# Changing a nanobody against a Mucilaginibacter Arm DNA-binding domain-containing protein

Target sequence: MKTSQSFGVHFSIKKGREKEDGKTKVYASVTVNKEKVIIALPHFVNAESWDKGRGCVKVRLPEAKESNTYLEQVRFTITTY

Starting nanobody, numbered sequentially along the chain: QVQLQESGGGSVQPGGSLTLSCAASGYTFRISAMGWFRQAPGKENEGVAAISIILGLTTYADSVKGRFTISRDNAKDTVYLRMNSLKPEDTAIYYCASSNYFEGPNFEAKYWGQGTQVTVSS

Predicted structure:
Amino acid sequence: MKTSQSFGVHFSIKKGREKEDGKTKVYASVTVNKEKVIIALPHFVNAESWDKGRGCVKVRLPEAKESNTYLEQVRFTITTY
Amino acid sequence: QVQLQESGGGSVQPGGSLTLSCAASGYTFRISAMGWFRQAPGKENEGVAAISIILGLTTYADSVKGRFTISRDNAKDTVYLRMNSLKPEDTAIYYCASSNYFEGPNFEAKYWGQGTQVTVSS
Repeated sequence: MKTSQSFGVHFSIKKGREKEDGKTKVYASVTVNKEKVIIALPHFVNAESWDKGRGCVKVRLPEAKESNTYLEQVRFTITTY
Repeated sequence: QVQLQESGGGSVQPGGSLTLSCAASGYTFRISAMGWFRQAPGKENEGVAAISIILGLTTYADSVKGRFTISRDNAKDTVYLRMNSLKPEDTAIYYCASSNYFEGPNFEAKYWGQGTQVTVSS
């Protein structure tokens, strides 16, 4: 990986922190070169609906449109910053 | 390296207002989580407010919600804490702090400022 060009935005959830309704908070991980910052987002998703490999809500589920649209807006904000 | 420099502390009567500033220097400011902590005499350090610089998301301690506002001016690499409706119990040394983790106002700070005194007394 080229250190001078290292920039990434990834979304994740933390298992074991689900609320009673199965919802959990989404986190953004922003990497610039060797520095990483984690940002808790004001967005909750059903933990069982999360696609860990893609970092989003499983795209075939009805709730995916709202959540994944929001996550892509966050990605756009971060990447154009 | 990150350096944090506070200003704006002082004395005010109950019900008054003050605005603290924290000027940051360092490459990581723009993606950092920054916030304010305070320590009153004989009390533990407590997180007051935090902001994600890149996203502008804010969090507050319950004791200051509705009275304090944290904000950023990215052109000046500066974070502000506007404190309204001040109470004697807000008297403390206020510290600016920076972190690589934004979730709540009481975060594990990586860098600290020198502190600025706020005194609220009649």

Every structure and binding outcome here comes from computation, not measurement.

## Y27→R/L55→F/N100→G

Against the starting design, our first incumbent, this candidate is predicted to bind far more weakly. No reliable pose emerges. In the incumbent, CDR2 residue L55 rests on target strand residue I39 and helix residues V74, T77 and I78. CDR3 residue N100 touches target V37 and pairs backbones with I38, while CDR1 residue Y27 has no steady partner. Phenylalanine may crowd the site, or glycine may loosen CDR3.

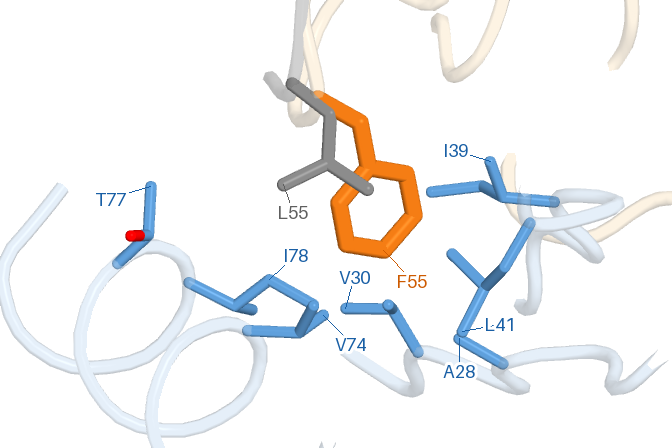
L55→F is laid onto the earlier pose near target I39, V74, T77 and I78, with the old side chain gray, the new one orange and target residues blue. Each close-up shows one of several predicted models, with close polar atoms joined by dashes; only those that persist from model to model count as bonds in the text.

## T28→M/I31→R/E103→T

These changes improve predicted affinity. In CDR1, position 28 trades target E35 for Y81, and position 31 gives up V32 and V37. Binder F29 takes over that hydrophobic pair, while R30 forms a salt bridge with target E35.

In CDR3, T103 only grazes target A40, losing glutamate's salt bridge to K25 and hydrogen bond to the target's Y27. Binder Y101 also loses its hydrogen bond to target K14. The rearranged CDR1 may outweigh these losses, though no change is isolated. This candidate becomes the incumbent.

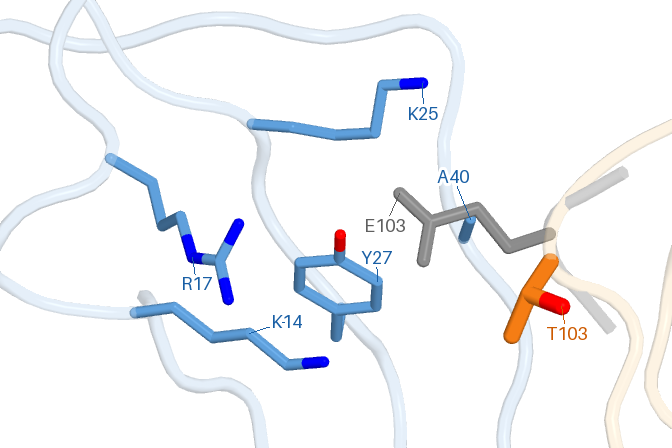
E103→T is shown with target K14, K25, Y27 and A40.

## F29→E/L55→D

Modeling suggests that the binder loses much of its affinity, and it finds no dependable pose. Both changes put a carboxylate where a hydrophobic side chain sat: F29 on target V32 and V37, L55 on I39, V74 and T77. Burying charge without a partner is costly, a likely explanation.

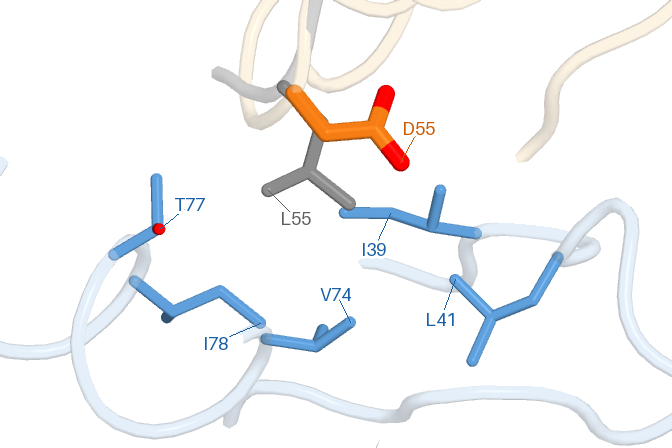
L55→D is overlaid on the earlier pose beside target I39, V74 and T77.

## S52→R/F102→T

The model says this pair greatly weakens the interface, leaving the pose uncertain. Binder F102 lies on target I39 and hydrogen-bonds to the backbone of I38 and A40. Threonine could keep those bonds but covers less surface. In CDR2, S52 just brushes target I39, where arginine may be too large.

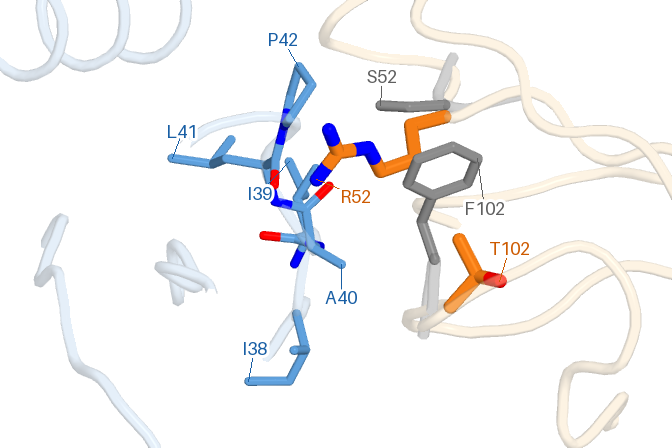
F102→T and S52→R are placed on the earlier pose along target I38, I39 and A40.

## Y27→G/L55→V

This binder is a much weaker predicted hit than the incumbent, with no settled pose. Glycine removes the ring that now rests on target E35. Valine stays hydrophobic but is shorter than leucine, and may not span target I39, V74 and T77.

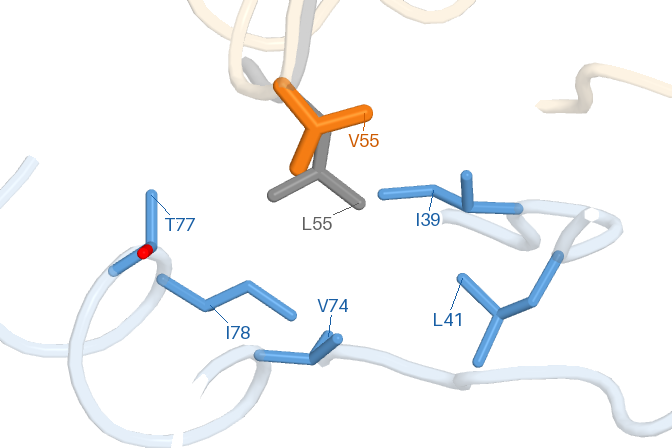
L55→V is superimposed on the earlier pose near target I39, V74 and T77.

## F29→Y/S32→L/I54→L

Compared with the incumbent, this candidate is expected to bind far more weakly, and its placement is unreliable. Binder F29 and S32 both touch target V37, and both grow. Binder I54, against target I39, I78 and Y81, changes its branching. Even modest changes of shape may disturb a close fit.

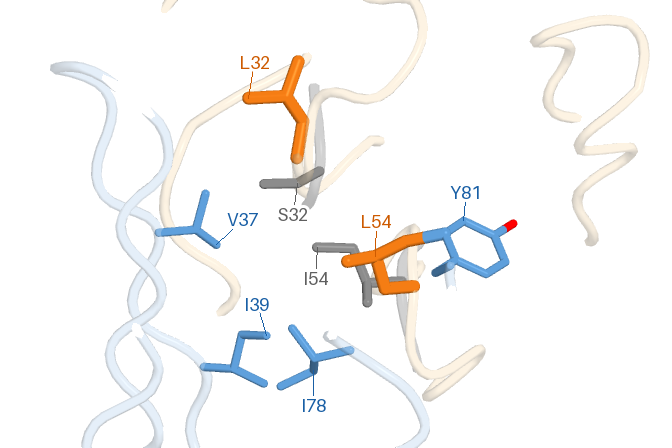
I54→L and S32→L appear with target V37, I39, I78 and Y81.

## F29→Y/I53→L/N100→W

Predicted affinity falls sharply with these changes. Binder Y29 leaves target V32 and scarcely reaches V37. W100 keeps the backbone pairing with target I38, but loses asparagine's contact with V37 and its hydrogen bond to the K36 backbone. Binder Y27 and M28 also lose their partners. Position 53, previously just skimming target Y81, gains a backbone hydrogen bond to it, apparently too little to offset the loosening around V37.

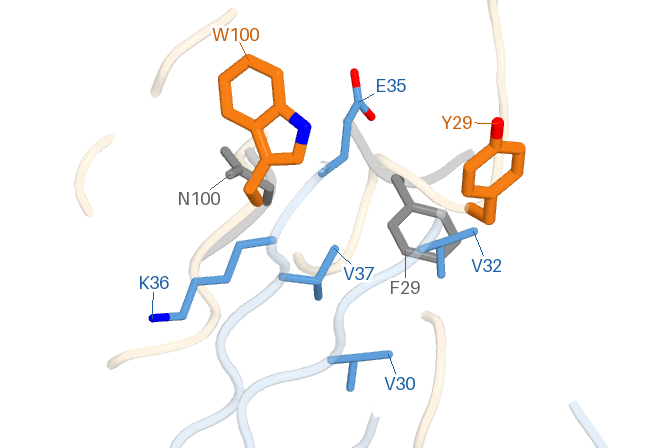
N100→W and F29→Y are drawn with target V32, K36 and V37.

## M28→T/R30→G/F102→Y

Modeling suggests that the binder roughly retains its affinity. Y102 preserves phenylalanine's backbone bonds and its contact with target I39. Position 28 and framework N74 both lose target Y81, and G30 gives up the salt bridge to E35, which binder Y27 now hydrogen-bonds. The lost contacts seem dispensable or compensated. The incumbent stays.

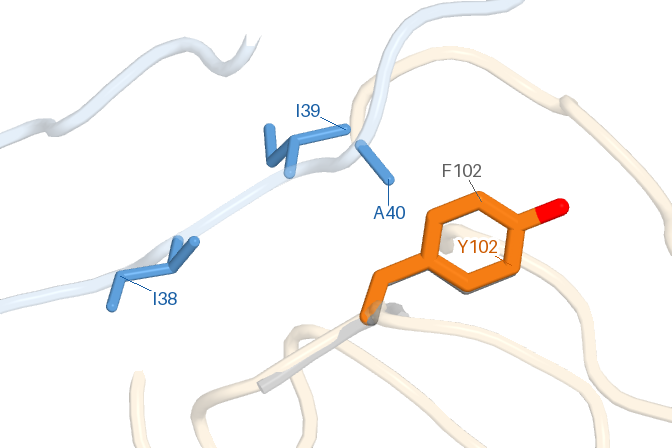
F102→Y is shown beside target I38, I39 and A40.

## Y27→H/L55→T/F102→D

The model predicts a much weaker interface and offers no trustworthy pose. Histidine replaces the binder's tyrosine against target E35. Positions 55 and 102 both cover target I39, and small polar or charged replacements probably suit that hydrophobic residue poorly.

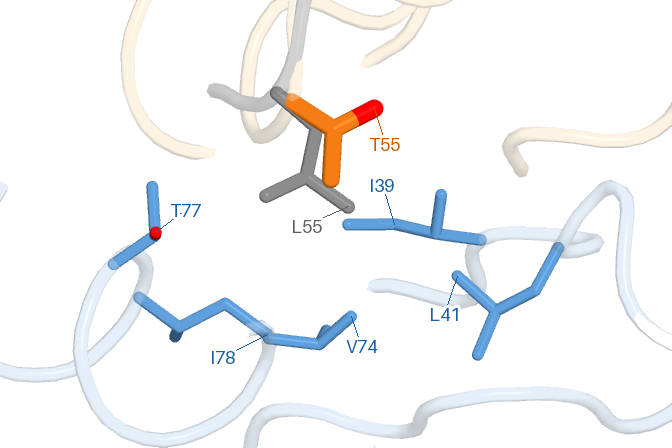
L55→T is set on the earlier pose near target I39, V74 and T77.

## Y27→F/L55→F/T103→S

This candidate is a far poorer predicted hit than the incumbent, without a convincing pose. Two changes are mild: binder Y27 loses a hydroxyl near target E35, and T103 loses a methyl near A40. Suspicion therefore falls on the rigid ring at 55, which may fit badly among target I39, V74 and T77.

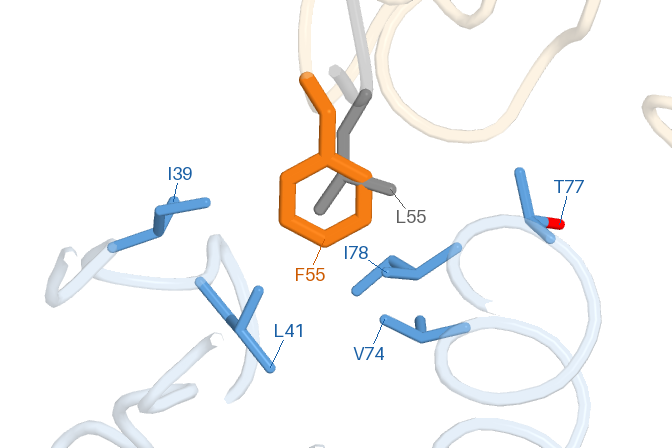
L55→F appears with target I39, V74 and T77.

## Y27→V/F29→M/I54→Y

Set against the incumbent, this binder is modeled as far weaker, with its pose unresolved. CDR1 loses the rings that rest on target E35, V32 and V37, while CDR2 gains one where isoleucine meets I39, I78 and Y81. Lost coverage and crowding are both plausible.

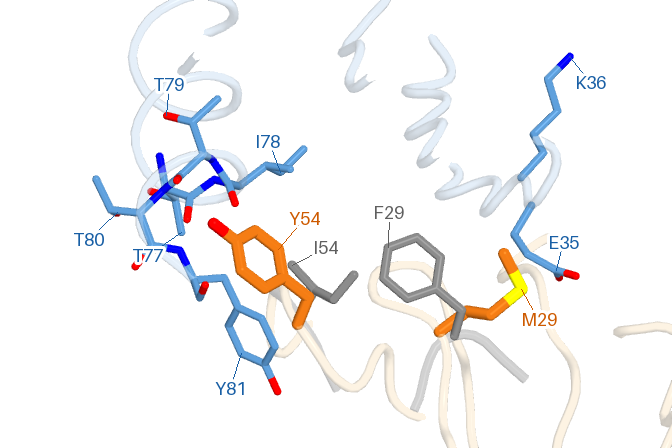
I54→Y and F29→M are laid onto the earlier pose near target E35, I78 and Y81.

## R30→G/S32→A/Y101→I

These changes leave predicted affinity about as it is. Binder A32 still touches target V37, and I101 still touches I38, so neither hydroxyl appears essential. Again the R30 salt bridge goes, binder Y27 hydrogen-bonds to target E35, and binder M28 and N74 release Y81. We keep the incumbent.

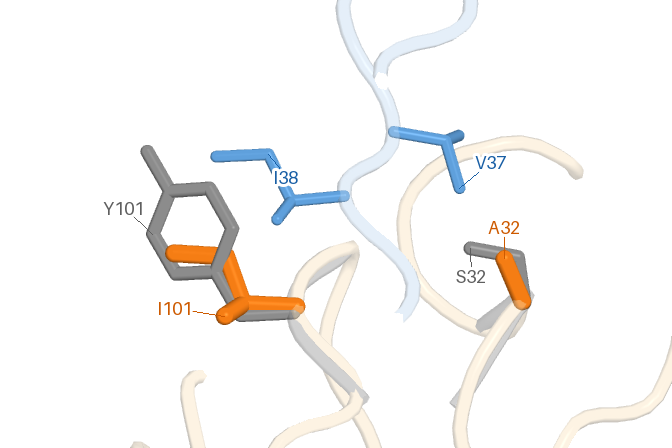
Y101→I and S32→A are shown against target V37 and I38.

## S52→N/I54→P/L57→Q

Modeling suggests a large loss of affinity, with no clear pose. All three changes lie in CDR2. Asparagine adds bulk beside target I39, proline constrains the backbone where I54 meets I39, I78 and Y81, and glutamine puts a polar group where L57 covers L41 and P42. Any of these could unsettle the loop.

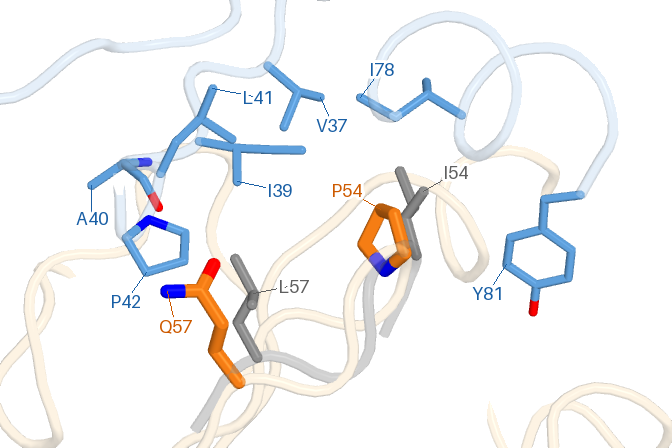
I54→P and L57→Q are drawn with target I39, L41, P42, I78 and Y81.

## L55→H/Y101→V

According to the model, this pair severely weakens the interface, and the pose is doubtful. Valine may offer target I38 too little surface, although the similar isoleucine was tolerated at 101. The likelier problem is histidine's polar ring at leucine's site among target I39, V74 and T77.

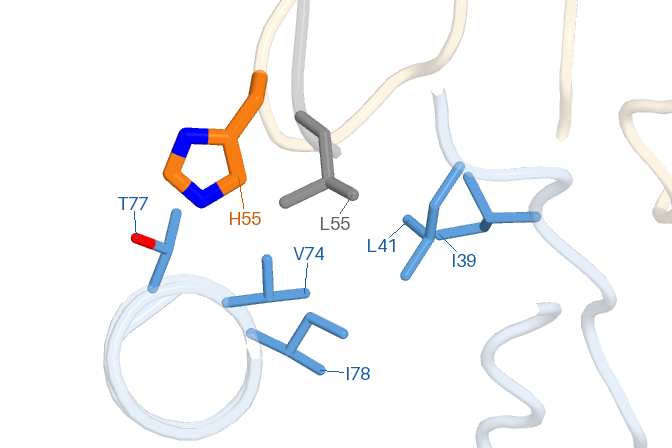
L55→H is overlaid on the earlier pose beside target I39, V74 and T77.

## I54→M/L55→F/L57→S

This is a much weaker predicted hit than the incumbent, lacking a reliable pose. Methionine and phenylalanine reshape the binder surface facing target I39 and the helix, while serine withdraws leucine's coverage of L41 and P42. Keeping 54 and 55 hydrophobic is not sufficient here.

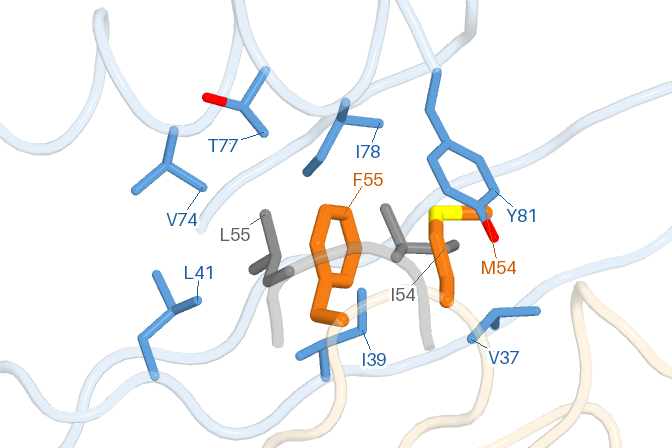
L55→F and I54→M appear with target I39, V74, T77, I78 and Y81.

## I53→V/L55→G/L57→F

Relative to the incumbent, predicted binding is far weaker, and no firm pose is found. Binder I53 hardly reaches target Y81, so trimming it probably matters least. Glycine empties leucine's site by target I39, V74 and T77, and a larger ring near L41 and P42 evidently does not compensate.

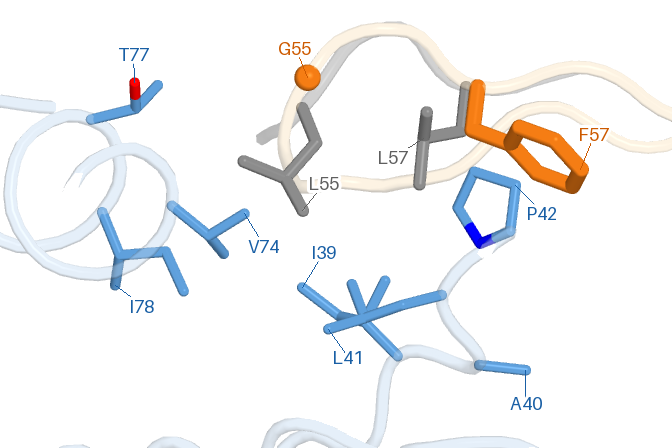
L57→F and L55→G are placed on the earlier pose near target I39, L41, P42 and V74.

## F29→Y/S32→N/I54→P

These changes greatly reduce predicted affinity and leave no credible pose. Binder positions 29 and 32 bring new polar atoms toward hydrophobic target V37, while proline removes isoleucine's reach toward I39, I78 and Y81. Both CDR1 and CDR2 may be disturbed.

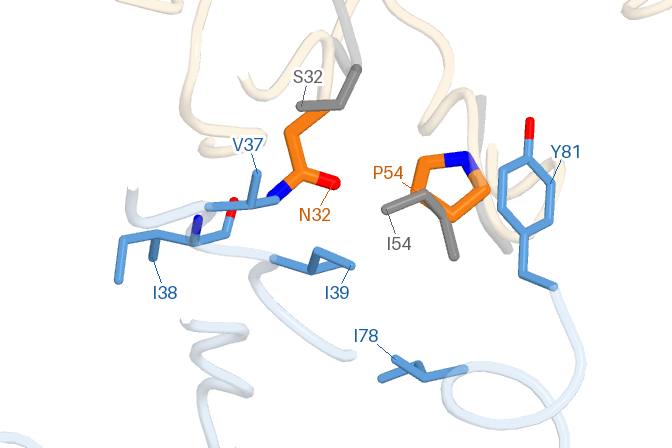
I54→P and S32→N are shown with target V37, I39, I78 and Y81.

## Y27→N/F102→Y

Modeling suggests that the binder gains affinity. N27 hydrogen-bonds to target E35, where tyrosine merely rested against it, and the R30 salt bridge remains. Y102 keeps the contacts with target I38, I39 and A40, while binder M28 releases Y81. Giving the carboxylate both polar partners may help, but neither change was tried alone. This candidate becomes the incumbent.

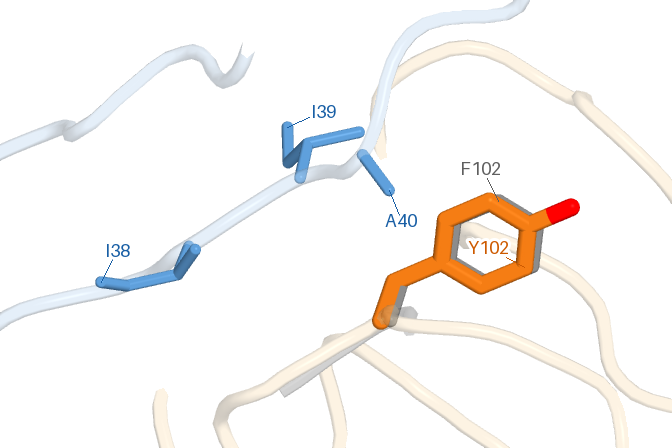
F102→Y is drawn along target I38, I39 and A40.

## What this target wants from a binder

The best design overall carries Y27→N/T28→M/I31→R/F102→Y/E103→T. It is predicted to bind better than the start, with a confidently modeled interface.

Final sequence: QVQLQESGGGSVQPGGSLTLSCAASGNMFRRSAMGWFRQAPGKENEGVAAISIILGLTTYADSVKGRFTISRDNAKDTVYLRMNSLKPEDTAIYYCASSNYYTGPNFEAKYWGQGTQVTVSS

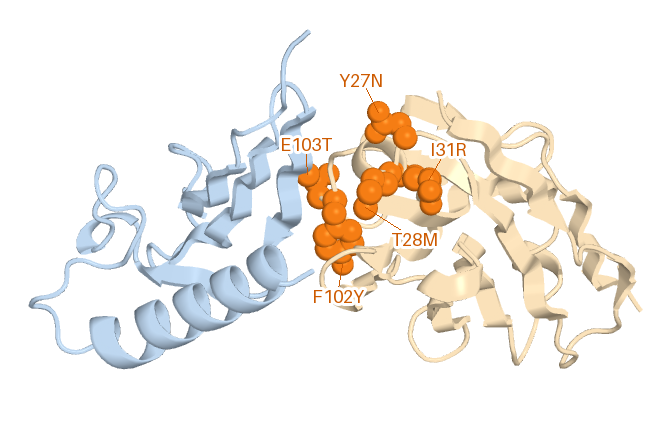
The final complex shows the target in pale blue, the binder in pale orange and the side chains that differ from the start as orange spheres.

The predictions favor a CDR3 that pairs its backbone with the target strand at I38 and A40. N100 adds a hydrogen bond to the K36 backbone, tyrosine or isoleucine at 101 covers I38, and phenylalanine or tyrosine at 102 covers I39.

In CDR2, they favor the aliphatic trio I54, L55 and L57, covering target I39, the neighboring helix, Y81, L41 and P42. In CDR1, they favor F29 on target V32 and V37, a small residue at 32, and polar partners for E35, here N27 and R30. The salt bridge itself appears replaceable.

Avoid charge or extra bulk at these hydrophobic contacts, and small polar residues at 102. Every candidate replacing F29, I54, L55, L57 or N100 is predicted to be far weaker, even with similar side chains. Since changes always came in combination, the case against any single one remains an inference.